A methionine on a short helix of the target, a NIPSNAP domain-containing protein from Gammaproteobacteria, offers its flexible, nonpolar side chain to several residues of a nanobody at once. Around it lies a site built from helices, strands and loops.

The target sequence: MATYHLRRYFLASDDATIAYLDIWHAHVASLAALNIATEGFFTVAERPREIVALLRFAEGANPEQAICDYMASPGFTQDMVGFDMTQIKHVEVQTLSPSVGSPLT

The starting nanobody: QVQLVESGGGVVQPGRSLRLSCAASGFTGPVILMGWYRQAPGKQRELVARIAVNGGSTNYADSVKGRFTISRDNSKNTMYLQMNSLKPEDTAVYYCAAWELLRSDGYDHYWGQGTQVTVSS

Here is the predicted structure of the unmutated complex.
């Protein structure tokens, strides 16, 4: 069974949120290059400066190491060109395991 | 307590060099990225350079490419900014920033207090 992250990104401004949401199109590919699948990325109606992403790690992966490797990667660096990363105030994560019968495994 | 302490600022003439240092301590999780930002009077804070702690991937503002070099000394837990060919428009307070990976695999960032760089003839 794969491990998932529900990742919540809290942005400092409306403009930063729009910019980072657009960057998520590039993140899908750069994450995939490191064998991290993006099941979705979302806006949150009640929290307009929040972006949510659902990631799936390969079976047997260490998510901590995978995130460290990703954020050190040239792909991540290229994605973030021209974006001030301090506009992401913080990132919260919940680690998820699929339940029996869940469509995601 | 997380602490980032900048040093190496000062007053220099145009065309000269300075090296800034940022000593980092107090993190409970891995530091994954570090960077330098600057703020001139009356202007918004801007990225100068960023480095991935592992692997060394770097990103620079266009205005400093070819003149500034970000680096890190793993053995000293210290980040540096080598600033060559300084111009008056580089005058600013320079801030160190660092991103810590949290136990949950989220992240936060932290700021130093800043060091003044003044380039004037």
């Amino acid at each position: 069974m794969a491990t998932y992250h529900l990742r919540r990104y809290f942005l400092a401004s409306d403009d930063a949120t729009i910019a980072y949401l657009d960057i998520w199109h590039a993140h899908v590919a750069s994450l995939a290059a490191l064998n991290i699948a993006t099941e979705g990325f979302f806006t949150v109606a009640e929290r307009p400066r929040e972006i949510v992403a659902l990631l799936r790690f390969a079976e047997g992966a260490n998510p901590e190491q995978a995130i460290c490797d990703y954020m050190a990667s040239p792909g991540f660096t290229q994605d973030m060109v021209g974006f001030d990363m301090t506009q992401i105030k913080h990132v919260e994560v919940q680690t998820l395991s699929p339940s029996v019968g869940s469509p995601l495994t | 307590q997380v602490q980032l302490v900048e040093s190496g600022g000062g007053v220099v003439q145009p065309g000269r060099s300075l090296r800034l240092s940022c000593a980092a301590s107090g993190f409970t999780g891995p530091v994954i990225l570090m960077g330098w930002y600057r703020q001139a009077p009356g202007k918004q804070r801007e990225l100068v350079a960023r480095i991935a702690v592992n692997g060394g991937s770097t990103n620079y503002a266009d205005s400093v490419k070819g003149r500034f070099t970000i680096s890190r000394d793993n053995s000293k837990n210290t980040m540096y900014l080598q600033m060559n060919s300084l111009k008056p428009e580089d005058t600013a307070v320079y801030y160190c920033a660092a991103w810590e990976l949290l136990r949950s695999d989220g992240y936060d960032h932290y700021w130093g207090q800043g060091t003044q760089v003044t380039v004037s003839s």

All structures and outcomes here are computed, so experiments might tell a different story. Residues are numbered sequentially along each chain, without an antibody numbering scheme.

That methionine, the target's M85, meets the binder's L33 in CDR1 and its W99 and Y107 in CDR3. Each step makes one substitution in the baseline, the best design so far.

What happens when G55S gives a CDR2 glycine a side chain? The variant underperforms badly in silico. G55 has no lasting contact with the target, and the serine version cannot be placed reliably, so contacts do not explain the loss. The loop may need a backbone shape that glycine adopts most easily.

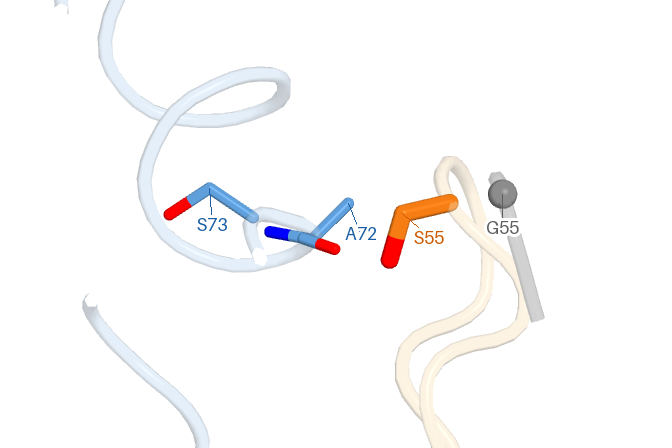
G55S is overlaid on the earlier pose near the target's A72 and S73, with the old residue gray, the new one orange and target residues blue. In every panel, a dashed line is a polar contact in that particular model; the description keeps to bonds found in a majority of the models.

Can arginine stand in for a CDR3 tyrosine, as Y107R? This step falls far below the baseline. The tyrosine rests against the target's M71, M85 and V91, and its backbone hydrogen-bonds to that of V91. Arginine yields no trustworthy arrangement, plausibly because a charge is poorly suited to those nonpolar neighbors.

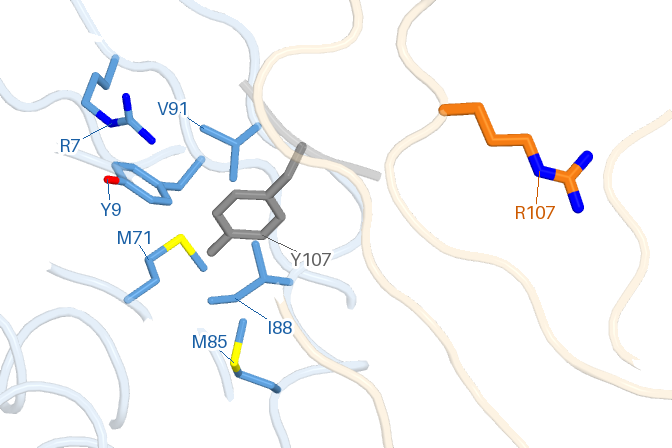
Y107R is overlaid on the earlier pose among the target's M71, M85, I88 and V91.

How does D105A, which removes a CDR3 charge, fare? It outperforms the starting design in silico and becomes the baseline. The aspartate lies against the target's H5 and E64, putting two negative charges close together. Alanine keeps the backbone hydrogen bond to the target's R7 and contacts E64 and I67 there. Relief from repulsion is the likely benefit.

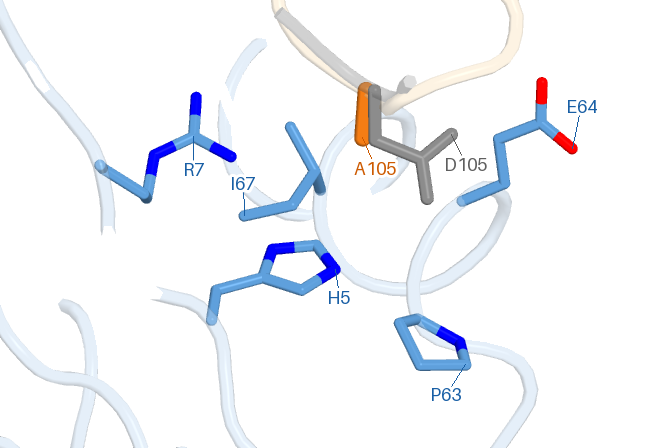
D105A is shown with the target's H5, R7, E64 and I67.

Does L102H, also in CDR3, matter? The prediction hardly moves, and leucine stays. Leucine only grazes the target's E64, H90 and V91, while histidine grazes E64 alone. The binder's Y107 also loses a contact with the target's I88, at no evident cost.

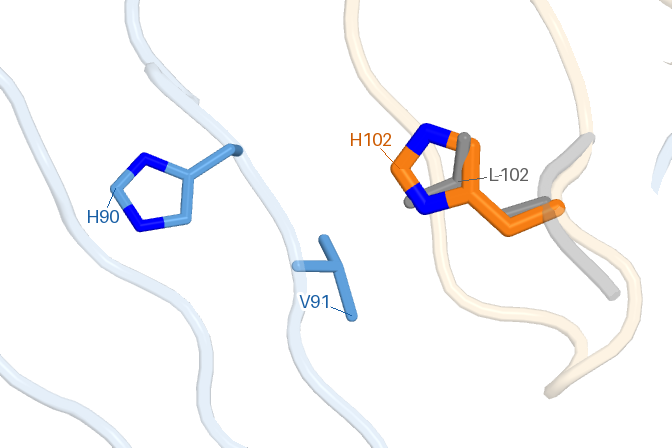
L102H appears beside the target's H90 and V91.

What does S57L do in CDR2? The leucine variant outperforms the baseline in silico and is carried forward along with D105A. Serine touches the target's T77, whereas leucine reaches its S73 and P74. A larger nonpolar surface against the proline ring probably helps, even though the binder's R50 loses contact with the target's M85.

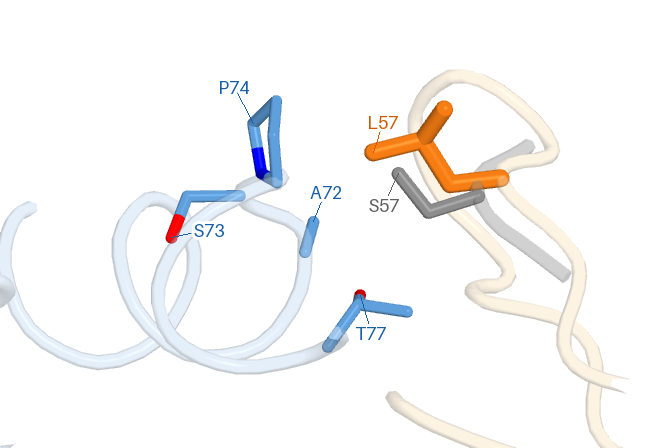
S57L is drawn with the target's S73, P74 and T77.

Is there a place for histidine in CDR3 through L101H? The design underperforms by a wide margin in silico. Leucine leans on the target's E64, and with histidine no dependable complex emerges. A rigid, polar ring may fit this helix surface less well than an aliphatic chain.

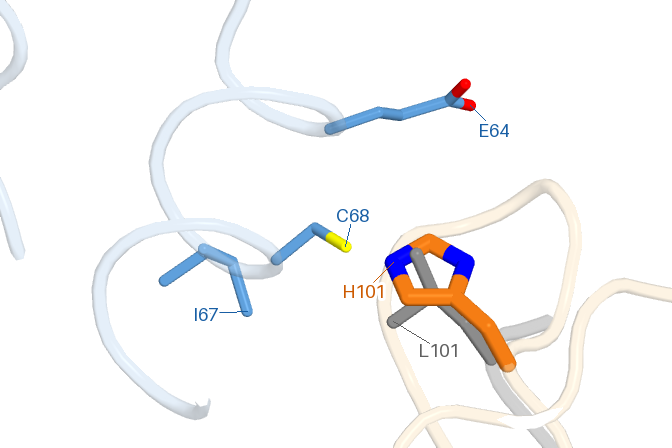
L101H is shown near the target's E64, I67 and C68.

What if Y107W enlarges the aromatic ring? The result is level with the baseline, so tyrosine remains. Tryptophan reproduces its contacts with the target's M71, M85, I88 and V91, including the backbone hydrogen bond. The patch apparently accepts either large aromatic.

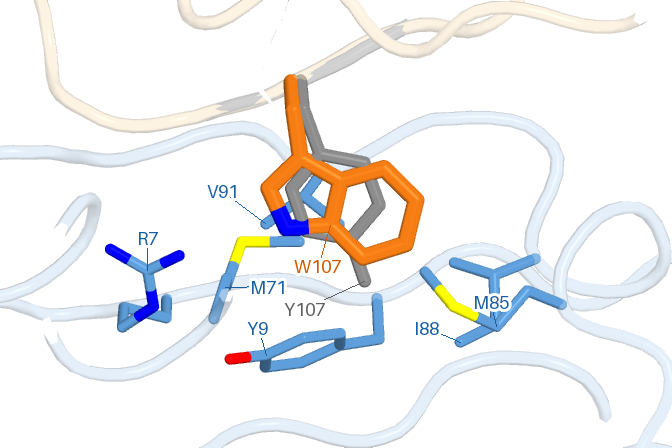
Y107W sits among the target's M71, M85, I88 and V91.

How does the binder respond when L101G removes a side chain? It underperforms in silico. The contact with the target's E64 disappears, as does the backbone bond between binder Y107 and target V91. New contacts from binder I32 to target C68 and binder Y37 to target D84 do not compensate. Glycine may leave CDR3 too loose.

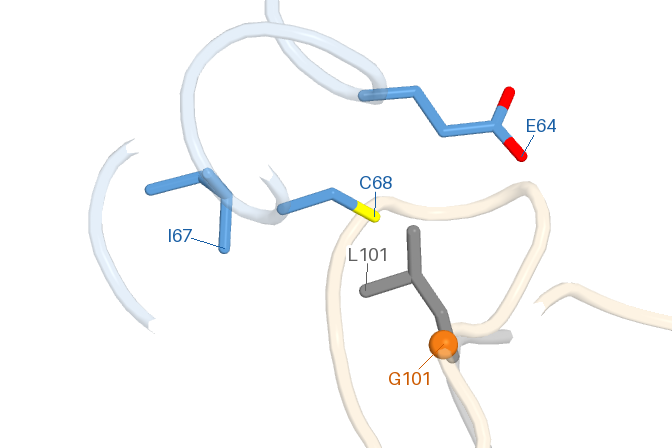
L101G is pictured with the target's E64, I67 and C68.

Would a different branching pattern, L102I, shift the result? It makes no real difference and is not kept. Isoleucine skims the target's E64, H90 and V91, much as leucine skims that area. An added contact between binder S104 and target V93 brings no clear gain.

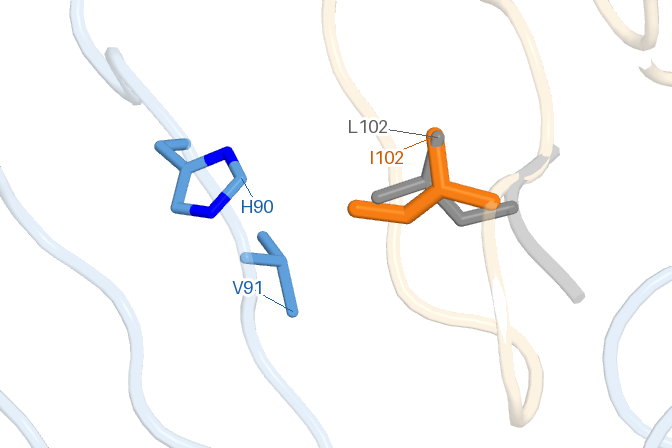
L102I lies near the target's H90 and V91.

What comes of H109W, toward the end of CDR3? In silico, tryptophan underperforms histidine. The original ring touches the target's T86 and K89. The larger one keeps T86 and hydrogen-bonds to the target's I88 backbone but gives up K89, while binder R50 regains target M85. Losing K89 may matter, though the contacts alone do not settle it.

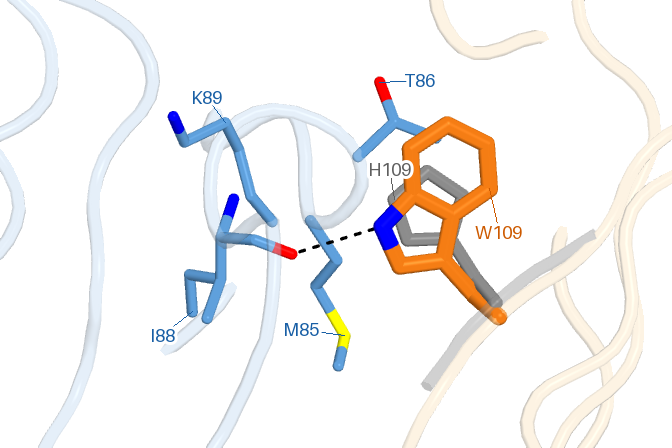
H109W is shown with the target's T86, I88 and K89.

And R50I, which trades a CDR2 charge for a nonpolar group? The two designs come out about even, and arginine stays. It brushes the target's T77, M80, F83 and M85, whereas isoleucine makes no persistent contact. Binder A105 also slips off target E64 without apparent penalty.

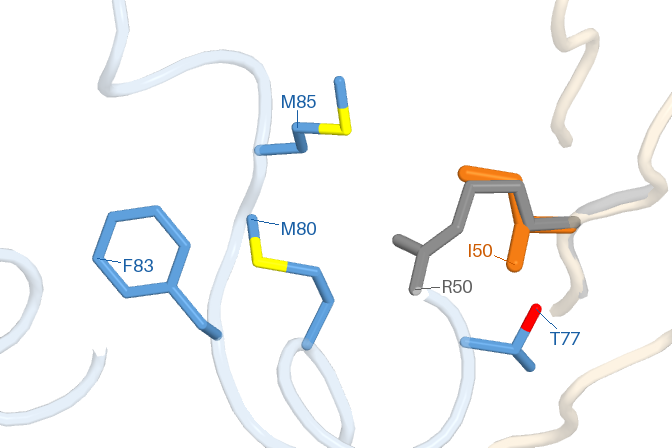
R50I appears with the target's T77, M80, F83 and M85.

What follows when Y107G leaves only backbone at that position? The variant severely underperforms in silico, with no reliable placement on the target. Glycine could in principle still bond to the backbone of the target's V91, but it cannot cover M71, M85 and I88 beside it. The ring's packing therefore seems central.

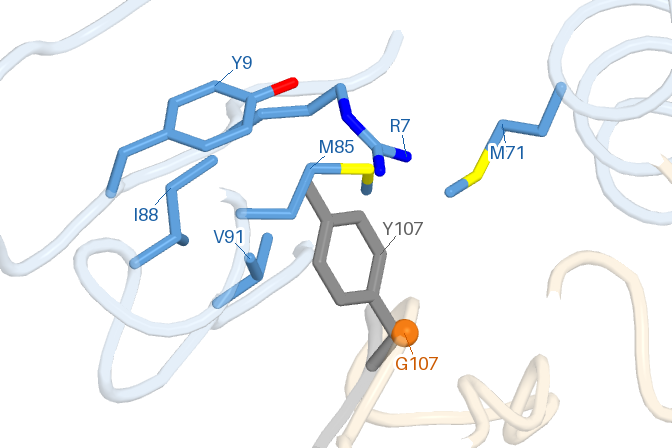
Y107G is drawn amid the target's M71, M85, I88 and V91.

Does A105H suit the spot beside the target's H5? It underperforms alanine heavily in silico. Histidine adds packing and a hydrogen bond with H5 and retains the target's R7 and E64, but loses its I67. These contacts do not account for so large a drop. Crowding, or the cost of burying a polar ring, may outweigh the new bond.

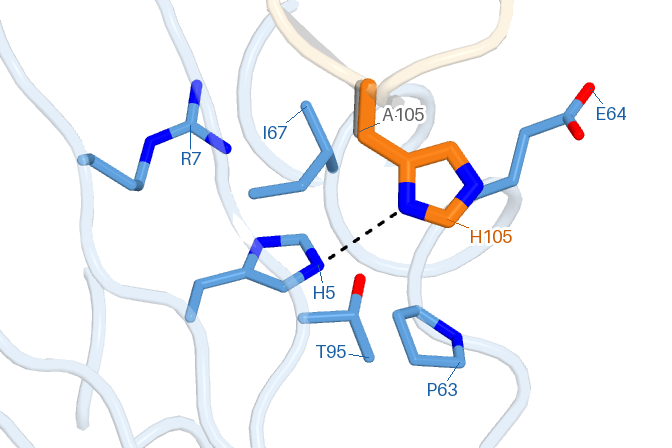
A105H is shown among the target's H5, R7, E64 and I67.

Where does L101I land? It roughly matches the baseline, which keeps its leucine. Contact shifts from the target's E64 to I67 and C68 on the same helix. Taken with the histidine and glycine results, this suggests that aliphatic bulk matters here more than its exact shape.

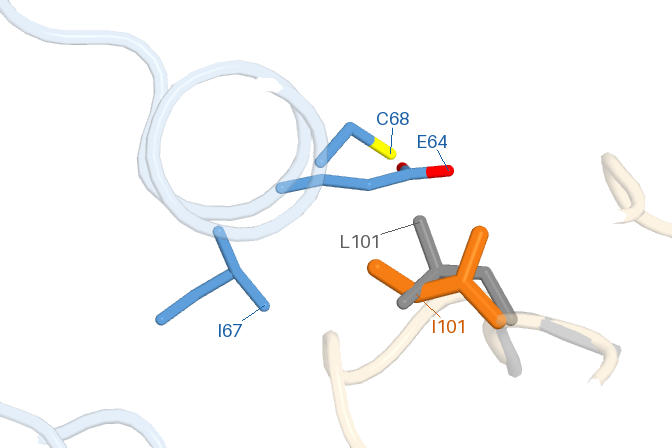
L101I lies alongside the target's E64, I67 and C68.

Does neutralizing another CDR3 aspartate, with D108N, have an effect? The outcome is essentially unchanged, and aspartate stays. It only brushes the target's K89 and H90, and asparagine brushes just H90, while binder A105 loses touch with target E64. This charge seems to contribute little.

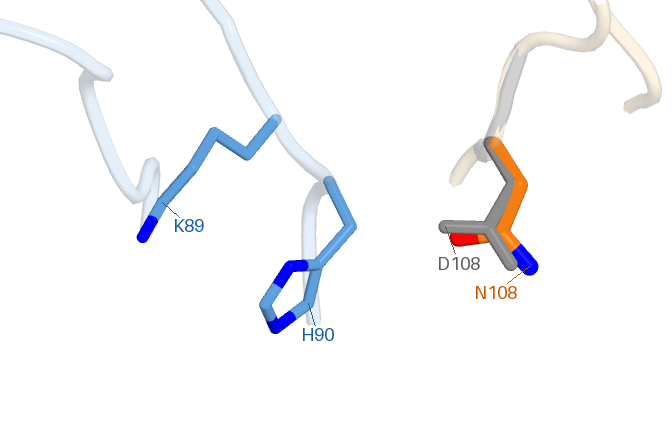
D108N appears next to the target's K89 and H90.

What about W99E, near the beginning of CDR3? Glutamate underperforms drastically in silico. Tryptophan lies across the target's M85 and T86, and without it no convincing complex is modelled. The substitution probably both removes a broad packing surface and puts a charge against methionine.

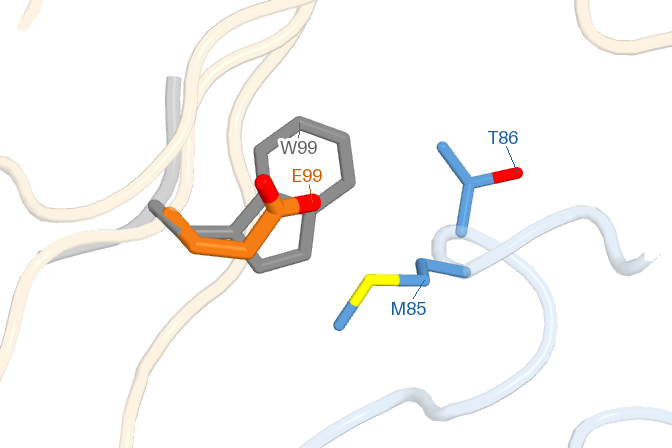
W99E is pictured with the target's M85 and T86.

How does an aromatic ring fare as L102F? It ties with the baseline, more or less, and is set aside. Phenylalanine makes only glancing contact with the target's E64, which binder A105 no longer touches. With histidine, isoleucine and phenylalanine all neutral, position 102 looks peripheral.

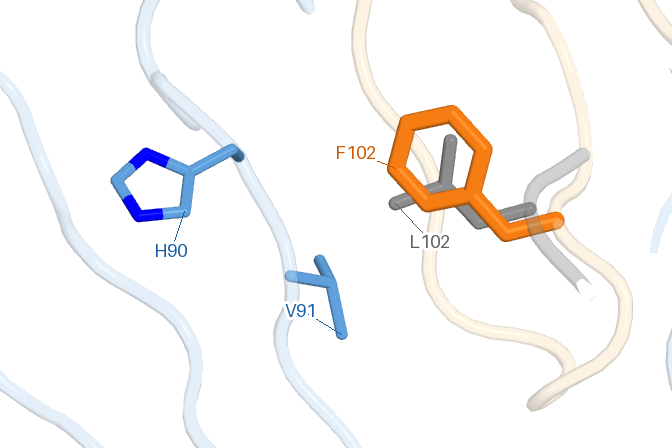
L102F is shown near the target's H90 and V91.

Can a branched aliphatic chain do the tyrosine's job, as Y107I? This variant underperforms in silico. Isoleucine holds the target's M71 and V91, backbone bond included, but misses M85 and I88. Hydrogen bonds from binder Y37 to target D84 and binder A105 to target R7 also go, along with A105's contact with target E64. Fresh contacts by the binder's I32, L33 and R50 do not make up for this, and isoleucine appears too short to span the patch.

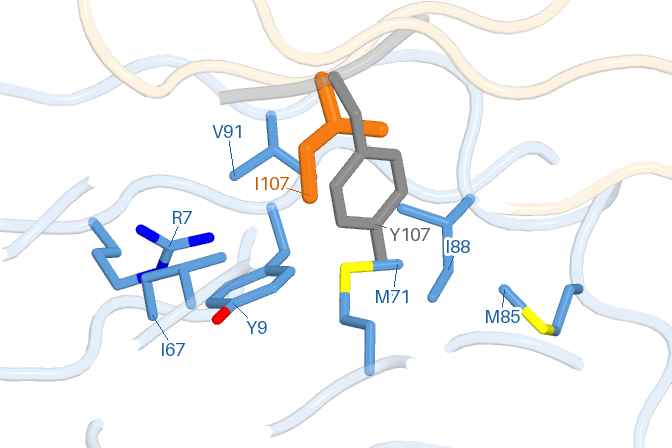
Y107I is drawn with the target's M71, M85, I88 and V91.

What does G29R bring to CDR1? It outperforms the baseline in silico and is kept. Glycine makes no sustained contact, while arginine forms a salt bridge with the target's E64, and binder R50 again meets target M85. The charge pairing is the likely reason, and it involves the same glutamate that lay close to the binder's D105.

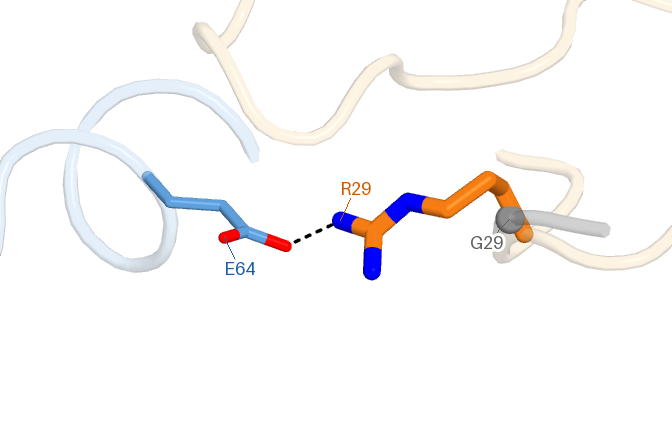
G29R is shown with the target's E64.

The best design of the series is G29R/S57L/D105A, which far outperforms the start in silico and has a confidently predicted interface.

Its sequence: QVQLVESGGGVVQPGRSLRLSCAASGFTRPVILMGWYRQAPGKQRELVARIAVNGGLTNYADSVKGRFTISRDNSKNTMYLQMNSLKPEDTAVYYCAAWELLRSAGYDHYWGQGTQVTVSS

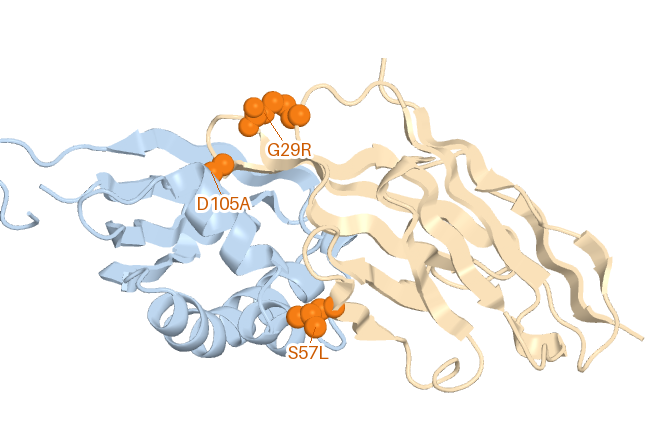
The whole final complex shows the target in pale blue and the binder in pale orange, with the side chains of G29R/S57L/D105A as orange spheres.

The predictions favor a binder anchored by CDR3. Position 107 needs a large aromatic, tyrosine or tryptophan, spanning the target's M71, M85, I88 and V91 while pairing with the V91 backbone. Binder W99 covers the target's M85 and T86, position 101 suits leucine or isoleucine, and 109 prefers histidine to tryptophan.

Around that core, the predictions favor a small, neutral alanine at binder position 105 and a positive arginine at 29, both near the target's E64, plus leucine at 57 against the target's P74 and glycine at 55. Binder positions 50, 102 and 108 tolerate the substitutions tried. What they disfavor in the binder is an acid at 99 or 105, histidine at 101 or 105, glycine at 101, and a charged or smaller side chain at 107.